# Refining an antibody against the heme exporter subunit CcmA

A protein surface that mixes nonpolar side chains with polar groups poses a double problem: a binder must fit the first closely while replacing the hydrogen bonds to water that the second give up. The site on CcmA, the heme ABC exporter ATP-binding protein from Nevskiaceae, is such a surface, built from strands and neighbouring loops.

Target sequence: MALLDLADISFGRGQRTLAEALSLSIAPGTVVHLTGPNGAGKTTLLEIAAGLRRPWQGQRQCHTSLHWLGHRNALAASLSPLQNLESWADLQVDITVSGRSALQALGVDRVRNRPCRDLSAGQKRRSALARLMMAQRPLWILDEPFDGLDQAGLADLADLFNAQTERAGAILVTSHQPLPARIKSQCVLPLQVAP

Starting antibody Fv: VH: QVQLVQSGAEVRKPGASTKVSCKASGYTSNRYADHWVRQAPGQGLEWMGIIMDAVKFKTYAQKLQGRVTMTRDTSTSTVYMELSSLRSEDTAVYYCARVNAFINPDKELEDYWGQGTLVTVSS VL: QSVLTQPSSVSGTPGQRVTISCSGSSSDIGDAEVNWYQQLPGTAPKLLIYGNNKRPSGVPDRFSGSKSGTSASLAISGLQSEDEADYYCAASWNGVSLNVFGGGTKLTVL

A model of the two together, with the target as the first chain:
């Protein structure tokens, strides 16, 4: 049973058409790596899949809760990682893991109380990714989640991906690099740039 | 070993449609992506589109959008490419190609091609 | 129209080393890997190189590939008469090719 169905969608930016008659069905246990050159519409497709942007035509049906992580970390720069995660958690109904436990699992507990403006790009990205652990949602839609991570961070996120698929969750993800090879059962889904 | 066997050569008039088939033998998985690529006489390869059954995904080359449709019949392991509103410049050999859509770090890339189907568009 | 540029032809004599270039814009090839295909006369293309420099089983090690920035190269050492064919580069992501084929290079073995 699909977690997300996109049926015959079209979309673009301004007057430029990026996709027509595009269909996509995301099944449990799948990592779908959306690939293609810059400007192919990868971010736009993720935003449509997440329900943050309406397609010009076609339909989206999402049958589950989801996590969205866009290009930005969505962290208030004056607040600490822990403050950011707790403020976010207060707005959610499905929290099962504390922000501190999630930060510890992602190796950023020692900076949990520092303002985010003082953190490295990798520490900020790990802090944003902690939300994935705090609520169990069957679908993850992630825009460049590996960006800014060192090798240890890449391995940690790859392990989160495998844990998600092992529990029959799914991930729709962009990355300008190949995903870490340790991610099991990744499906490459190429988008094209119009000639 | 997977073999891709395509339907036979066709002659069509301008404005008609053609539907080329590509049947996989020796295969039982939906973990492949199927491409269609065409080659006009004396010319290079032109990608037409992709279909991936496991995620129900398809997309087409933008210059062919609105004229091309790709479908899959899983019961017969056959992929179809239909091109409508044919023009003389659509005269080409049409190839189906198959690549593993799911990355397995323990296996090399699997890449298979059909024998090609000549479609001639003439009045 | 091809967005990857290849020379239209190259030639060599048996035993020589030849190279075939493939270049494109940053948006067409910059983040991509490059596949190379061989097309013998009257046959379908066959994969020679994927992931810039990886050979599938059955491809002789005299075929090699490389990529630097927006340029890629196929090298054929120890040239043989059966290498006479058309050669295409293509942009790929983990071996999955897209609509970005080079225009093709005809290799003539003298």
């Amino acid at each position: 049973m699909a977690l997300l169905d996109l049926a015959d969608i079209s979309f673009g930016r301004g007057q430029r058409t990026l996709a027509e008659a595009l269909s996509l069905s995301i099944a449990p246990g799948t990592v779908v790596h959306l690939t293609g050159p810059n400007g192919a519409g990868k971010t736009t497709l993720l935003e449509i899949a997440a329900g943050l942007r309406r397609p010009w035509q076609g339909q989206r049906q999402c049958h589950t809760s989801l996590h969205w992580l866009g290009h930005r970390n969505a962290l208030a720069a004056s607040l600490s990682p822990l403050q950011n995660l707790e403020s976010w958690a207060d707005l959610q109904v499905d929290i099962t893991v504390s922000g501190r436990s999630a930060l510890q699992a992602l190796g950023v507990d020692r900076v949990r109380n520092r303002p985010c403006r003082d953190l490295s790009a990798g520490q900020k990205r790990r802090s944003a990714l902690a939300r994935l652990m705090m609520a169990q949602r069957p679908l993850w839609i992630l825009d460049e989640p590996f960006d800014g991570l060192d090798q240890a961070g890449l391995a940690d996120l790859a392990d989160l991906f495998n844990a998600q698929t092992e529990r029959a969750g799914a991930i729709l993800v962009t990355s300008h690099q190949p995903l870490p090879a340790r991610i099991k059962s990744q499906c490459v889904l190429p988008l094209q740039v119009a000639p | 070993q997977v073999q891709l066997v395509q339907s036979g050569a066709e002659v069509r008039k301008p404005g008609a449609s053609t539907k080329v088939s590509c049947k996989a033998s020796g295969y039982t998985s939906n973990r492949y992506a199927d491409h269609w690529v065409r080659q006009a006489p004396g010319q290079g390869l032109e990608w037409m589109g992709i279909i991936m059954d496991a995620v129900k995904f398809k997309t087409y080359a933008q210059k062919l959008q609105g004229r091309v449709t790709m479908t899959r019949d899983t019961s017969t392991s056959t992929v179809y490419m239909e091109l409508s509103s044919l023009r003389s410049e659509d005269t080409a050999v049409y190839y189906c190609a198959r690549v593993n859509a799911f990355i397995n770090p323990d296996k090399e890339l699997e890449d298979y091609w059909g024998q090609g189907t000549l479609v001639t568009v003439s009045s | 129209q091809s967005v990857l540029t290849q020379p239209s032809s190259v030639s060599g004599t048996p035993g020589q080393r030849v190279t075939i270039s493939c270049s494109g814009s940053s948006s067409d090839i910059g983040d991509a890997e490059v596949n190379w295909y061989q097309q013998l006369p009257g046959t379908a293309p066959k994969l020679l190189i994927y992931g810039n420099n990886k050979r599938p089983s059955g491809v002789p090690d005299r075929f090699s590939g490389s990529k630097s920035g927006t340029s890629a190269s196929l090298a054929i050492s120890g040239l043989q008469s059966e290498d006479e064919a058309d050669y295409y580069c293509a942009a790929s992501w983990n071996g999955v090719s897209l609509n970005v084929f080079g225009g093709g290079t005809k290799l003539t073995v003298l």

Binder residues carry H: for the heavy chain or L: for the light chain, target residues have no prefix, and numbering is sequential along each chain. Every structure and outcome here is a computed prediction, not a laboratory measurement. Each round modifies the current lead, initially the starting Fv, and is judged against it.

## Round 1: L:I29L/L:N94E

L:I29 makes no stable target contact, while L:N94 in CDR-L3 rests against P178. Owing to these substitutions, the predicted complex strengthens, and the variant becomes the current lead.

L:E94 touches P178, Q186 and V188 and hydrogen-bonds to the L179 backbone, although H:I103 stops packing against Q186. L:L29 stays off the interface. The new bond may help, but neither substitution can be credited separately.

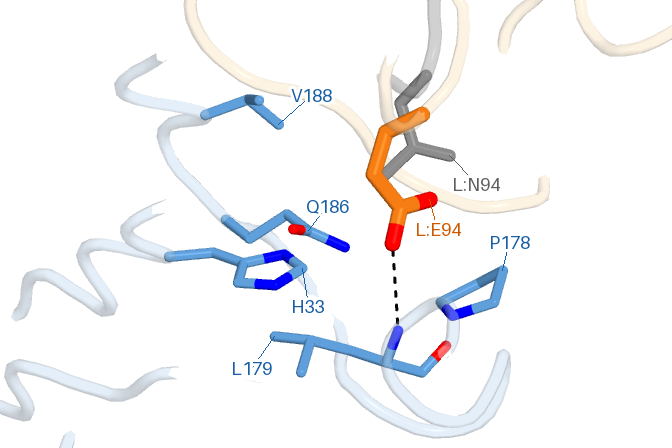
L:N94E, with the old side chain gray, the new one orange, and target residues including P178, L179 and V188 blue. These views use one predicted model apiece and draw its polar contacts as dashes; a bond that most other predictions lack is treated as absent in the text.

## Round 2: H:V55H/H:F102S

H:V55 in CDR-H2 touches L24 and C187 and pairs its backbone with S25; H:F102 in CDR-H3 covers T30 and C187. Predicted affinity drops sharply, and the pair is discarded.

No reliable binding arrangement emerges. Replacing two hydrophobic side chains with more polar ones plausibly undermines packing around C187.

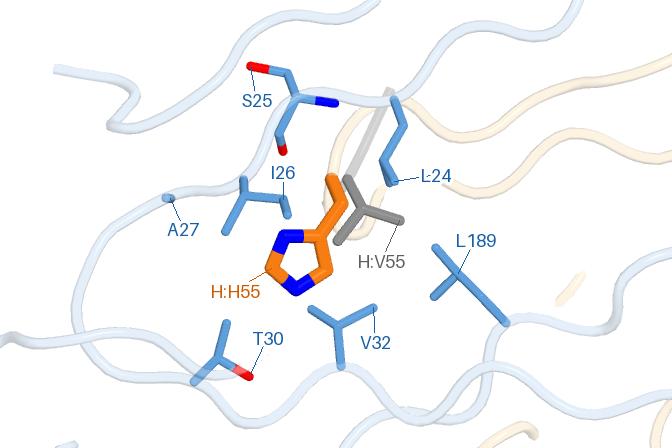
H:V55H, shown with target residues L24, S25 and L189.

## Round 3: H:N104K/L:E94I

H:N104 grazes K184 and S185, and L:E94 bonds to the L179 backbone. With both changed, the expected outcome for binding is a decline, so the current lead stands.

H:K104 finds no lasting partner. L:I94 lies against T35, Q177 and P178, but its hydrocarbon side chain cannot hydrogen-bond to L179, a possible source of the loss.

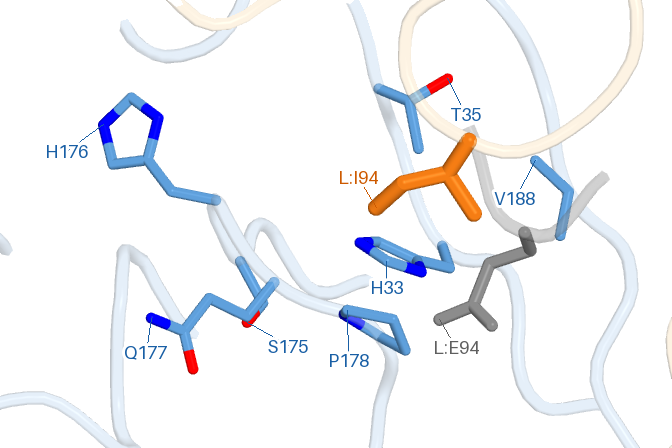
L:E94I, shown with target residues T35, Q177 and P178.

## Round 4: H:A54G/L:N99G

H:A54 brushes S25, and L:N99 sits against Q192. Owing to the two glycines, the modelled complex weakens greatly, and neither is kept.

Both positions now only skim those partners, and H:I103 loses its backbone bond to Q186. Glycine widens the range of backbone conformations, so looser loops may be responsible.

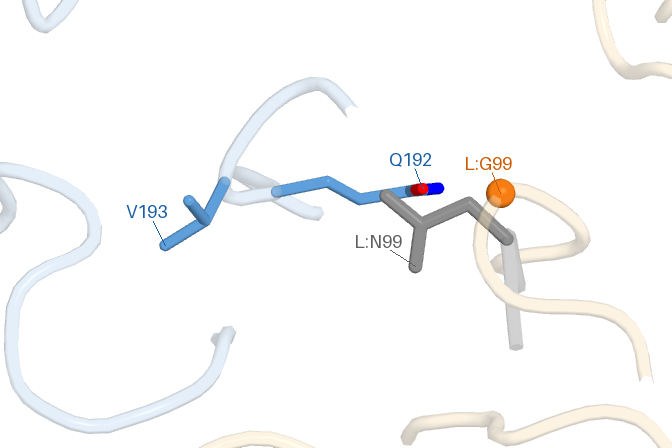
L:N99G, shown with target residues Q192 and V193.

## Round 5: H:I50T/H:F57L

In CDR-H2, H:I50 contacts P190, and H:F57 lies among L22, L189 and L191. Computed affinity falls steeply, leaving the current lead unchanged.

The variant cannot be placed on the target with confidence. Both replacements offer less nonpolar surface, perhaps too little for this patch.

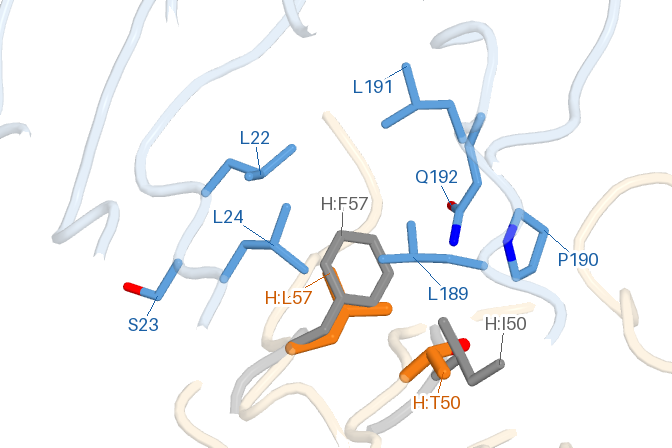
H:I50T/H:F57L, shown with target residues L22, L189 and P190.

## Round 6: H:M52N/H:F102W

H:M52 lightly touches the stretch from C187 to P190, while H:F102 covers T30 and C187. The binder takes both changes, and predicted binding improves. This variant is now the current lead.

H:W102 keeps those contacts and adds Q186, while H:N52 remains marginal. Nearby, H:V55 gains L189, H:F57 gains L24, and H:I103 packs against Q186 again. The larger indole may cover the strand better, and the shorter asparagine may let its neighbours settle.

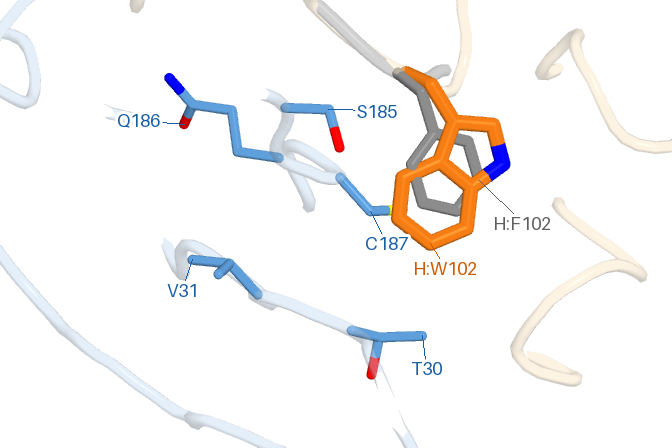
H:F102W, shown with target residues T30, Q186 and C187.

## Round 7: H:K56R/H:F57Y

H:K56 leans on S25, and H:F57 contacts L22, L24, L189 and L191. Owing to this pair, the predicted complex weakens, and the current lead is retained.

H:R56 still meets S25. H:Y57 hydrogen-bonds to the P190 backbone but loses L191. That bond may not repay the cost of desolvating a hydroxyl among leucines, though the arginine could also contribute.

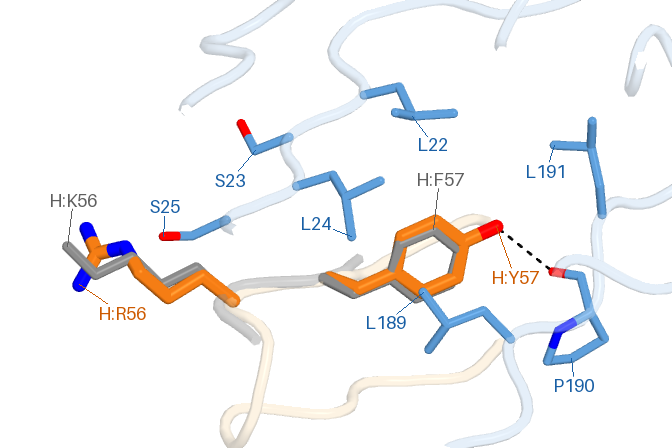
H:K56R/H:F57Y, shown with target residues L24, S25, L189 and P190.

## Round 8: H:F57G/L:E94N

H:F57 occupies the leucine patch, while L:E94 touches H33, P178 and V188 and bonds to L179 and Q186. Predicted affinity is far lower, and the variant is set aside.

The antibody docks differently: H:G57 merely grazes E20, A21 and L22, and L:N94 bonds to T35 and touches V188. Loss of the aromatic anchor could explain the rearrangement, but the two effects are confounded.

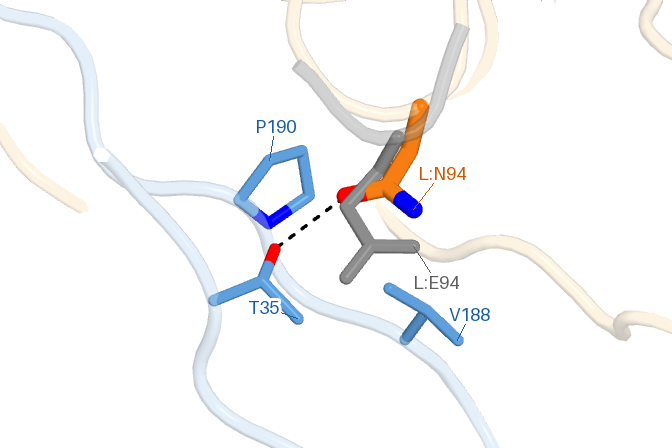
L:E94N with target residues T35, V188 and P190, the old binder superimposed on the new pose.

## Round 9: H:F57I/L:D31W

H:F57 again starts among the leucines, and L:D31 in CDR-L1 contacts H176. Both are changed, and the computed outcome for binding is a large decline. Neither is carried forward.

The predicted placement is too uncertain to interpret. Branched isoleucine may fit poorly where a flat ring sat, or tryptophan may crowd H176.

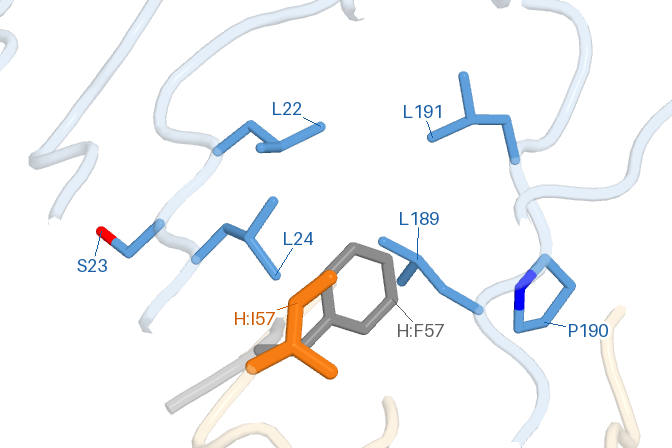
H:F57I, shown with target residues L22, L24, L189 and L191.

## Round 10: H:A33S/H:A101P

H:A33 in CDR-H1 has no persistent contact, and H:A101 in CDR-H3 skims Q186, C187 and V188. Owing to these substitutions, the modelled complex strengthens, and both enter the current lead.

H:P101 presses against C187 and forms a backbone hydrogen bond with V188, while H:S33 just reaches L189. H:K58 also pairs with the S23 backbone, and H:F57 trades L22 for P190. Proline restricts its own backbone and may preorganize the loop for strand pairing.

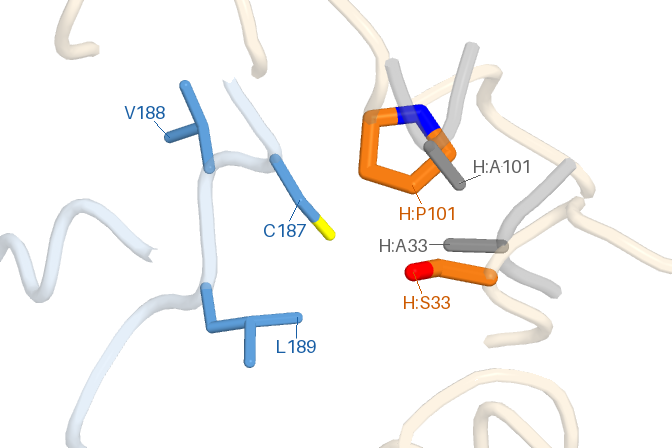
H:A33S/H:A101P, shown with target residues C187, V188 and L189.

## Round 11: H:P101A/L:E94N

H:P101 engages C187 and V188; L:E94 touches P178 and V188 and bonds to L179. Expected affinity goes down sharply, so the current lead stays.

H:A101 keeps the V188 backbone bond but loses the C187 packing, and L:N94 bonds to Q186 instead of L179. From this comparison alone, either change could be the cause.

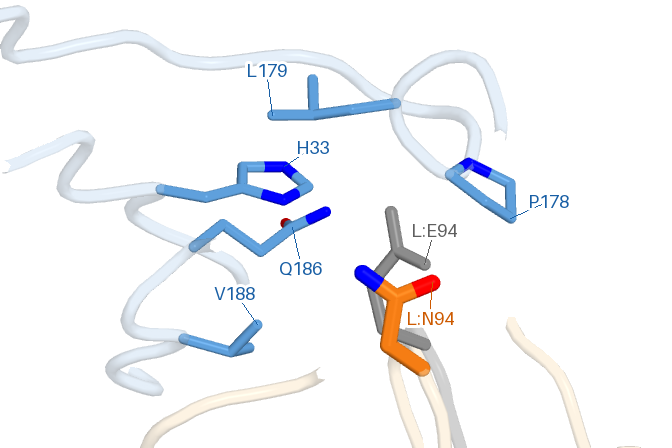
L:E94N, shown with target residues P178, Q186 and V188.

## Round 12: L:E94N

L:E94 starts with the same contacts to P178, L179 and V188. A single change is made, and the predicted outcome for binding is an improvement. The restored asparagine joins the current lead.

L:N94 holds the L179 backbone bond, while L:D31 gains Q177, L:E33 gains P178 and L:W93 gains target H33. The shorter side chain may let the light chain sit closer. This variant differs from that of round 11 only at H:101, which assigns the earlier decline to losing proline.

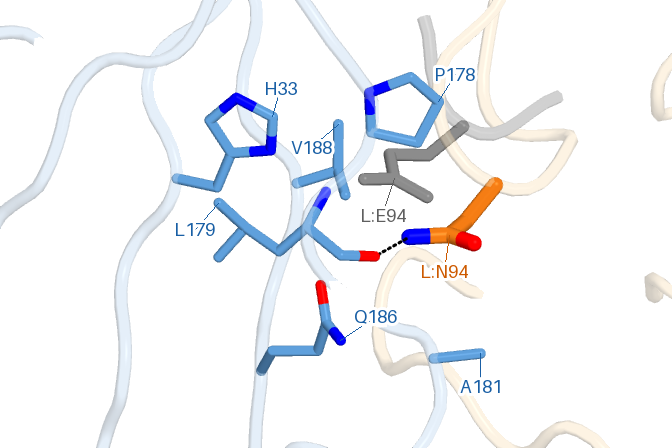
L:E94N, shown with target residues H33, P178 and L179.

## Round 13: H:W102R/H:I103Y

H:W102 spans T30 and S185 through C187; H:I103 touches Q186 and V188 and pairs with the Q186 backbone. Owing to these replacements, the computed complex weakens markedly, and both are dropped.

The antibody shifts, both new side chains make only glancing contact, and the backbone bond disappears. A charge at H:102, added bulk at H:103, or both probably disturb the fit along the strand.

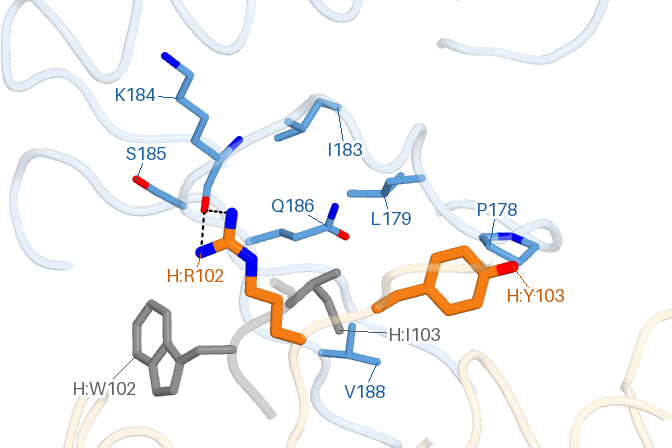
H:W102R/H:I103Y, shown with target residues L179, S185, Q186 and V188.

## Round 14: H:S33A/H:P101A

H:S33 brushes L189, and H:P101 holds C187 and V188. Predicted affinity falls a long way, and the current lead is kept.

H:A33 leaves the interface, H:A101 only skims the strand, and the bond between H:K58 and S23 is lost. This agrees with an organizing role for proline, although the serine's own contribution remains unresolved.

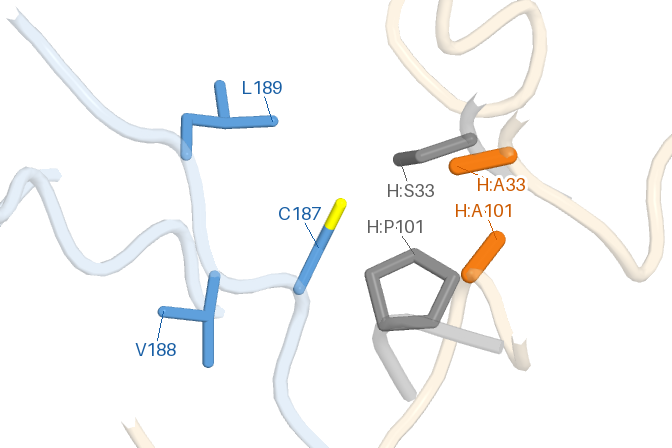
H:S33A/H:P101A, shown with target residues C187, V188 and L189.

## Round 15: H:F57N

H:F57 lies against L24, L189 and P190. With this one change, the modelled outcome for binding is a severe decline, and phenylalanine stays.

H:N57 keeps L189 and bonds to the S23 backbone, but loses L24 and P190. H:I50, H:K58 and H:T59 also lose contacts. The ring appears to support the surrounding loop, consistent with the declines in every pair that replaces it.

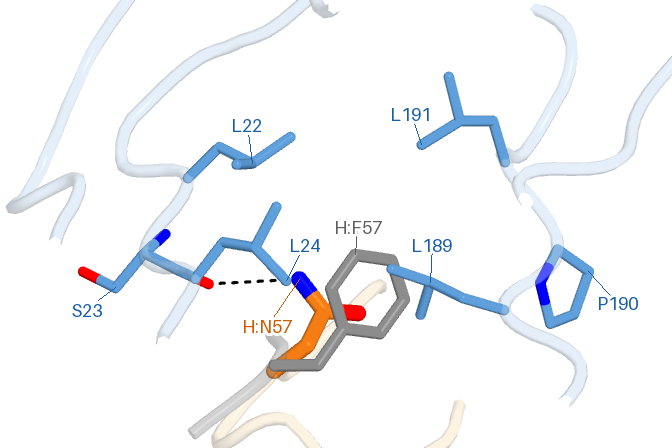
H:F57N, shown with target residues S23, L24, L189 and P190.

## The resulting design: H:A33S/H:M52N/H:A101P/H:F102W/L:I29L

The best design is that of round 12. Its interface is confidently modelled, and it is predicted to bind far better than the starting Fv.

Final sequence: VH: QVQLVQSGAEVRKPGASTKVSCKASGYTSNRYSDHWVRQAPGQGLEWMGIINDAVKFKTYAQKLQGRVTMTRDTSTSTVYMELSSLRSEDTAVYYCARVNPWINPDKELEDYWGQGTLVTVSS VL: QSVLTQPSSVSGTPGQRVTISCSGSSSDLGDAEVNWYQQLPGTAPKLLIYGNNKRPSGVPDRFSGSKSGTSASLAISGLQSEDEADYYCAASWNGVSLNVFGGGTKLTVL

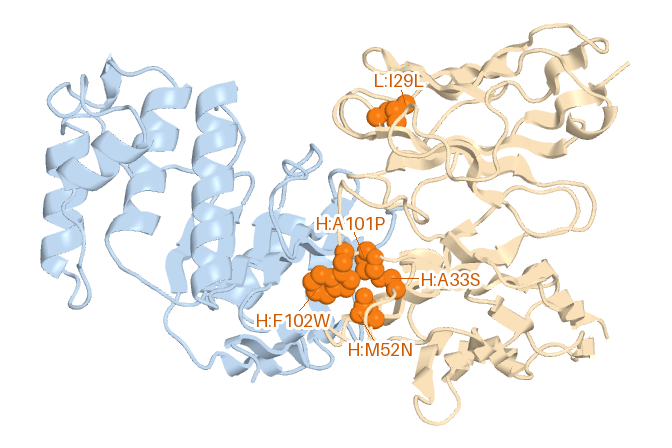
The final complex, with the target pale blue, the binder pale orange, and side chains that differ from the start as orange spheres.

The predictions favor backbone pairing with the target's strands, supported by nonpolar packing. In CDR-H2, H:V55 and H:K58 pair with S25 and S23, while H:I50, H:V55 and especially phenylalanine at H:57 cover L24, L189 and P190. In CDR-H3, they favor proline at H:101, a large aromatic at H:102 and isoleucine at H:103 along Q186 to V188, although only the proline is tested in isolation.

In the light chain, L:W93 covers target H33, T35, Q177 and P178. Beside it, the predictions prefer a polar L:94 that can bond to the L179 backbone, with asparagine ahead of glutamate once the final heavy chain is in place. They disfavor variants that shrink the hydrophobic anchors, make them polar, or put glycine at both H:54 and L:99. At H:57, a new hydrogen bond does not appear to replace lost packing.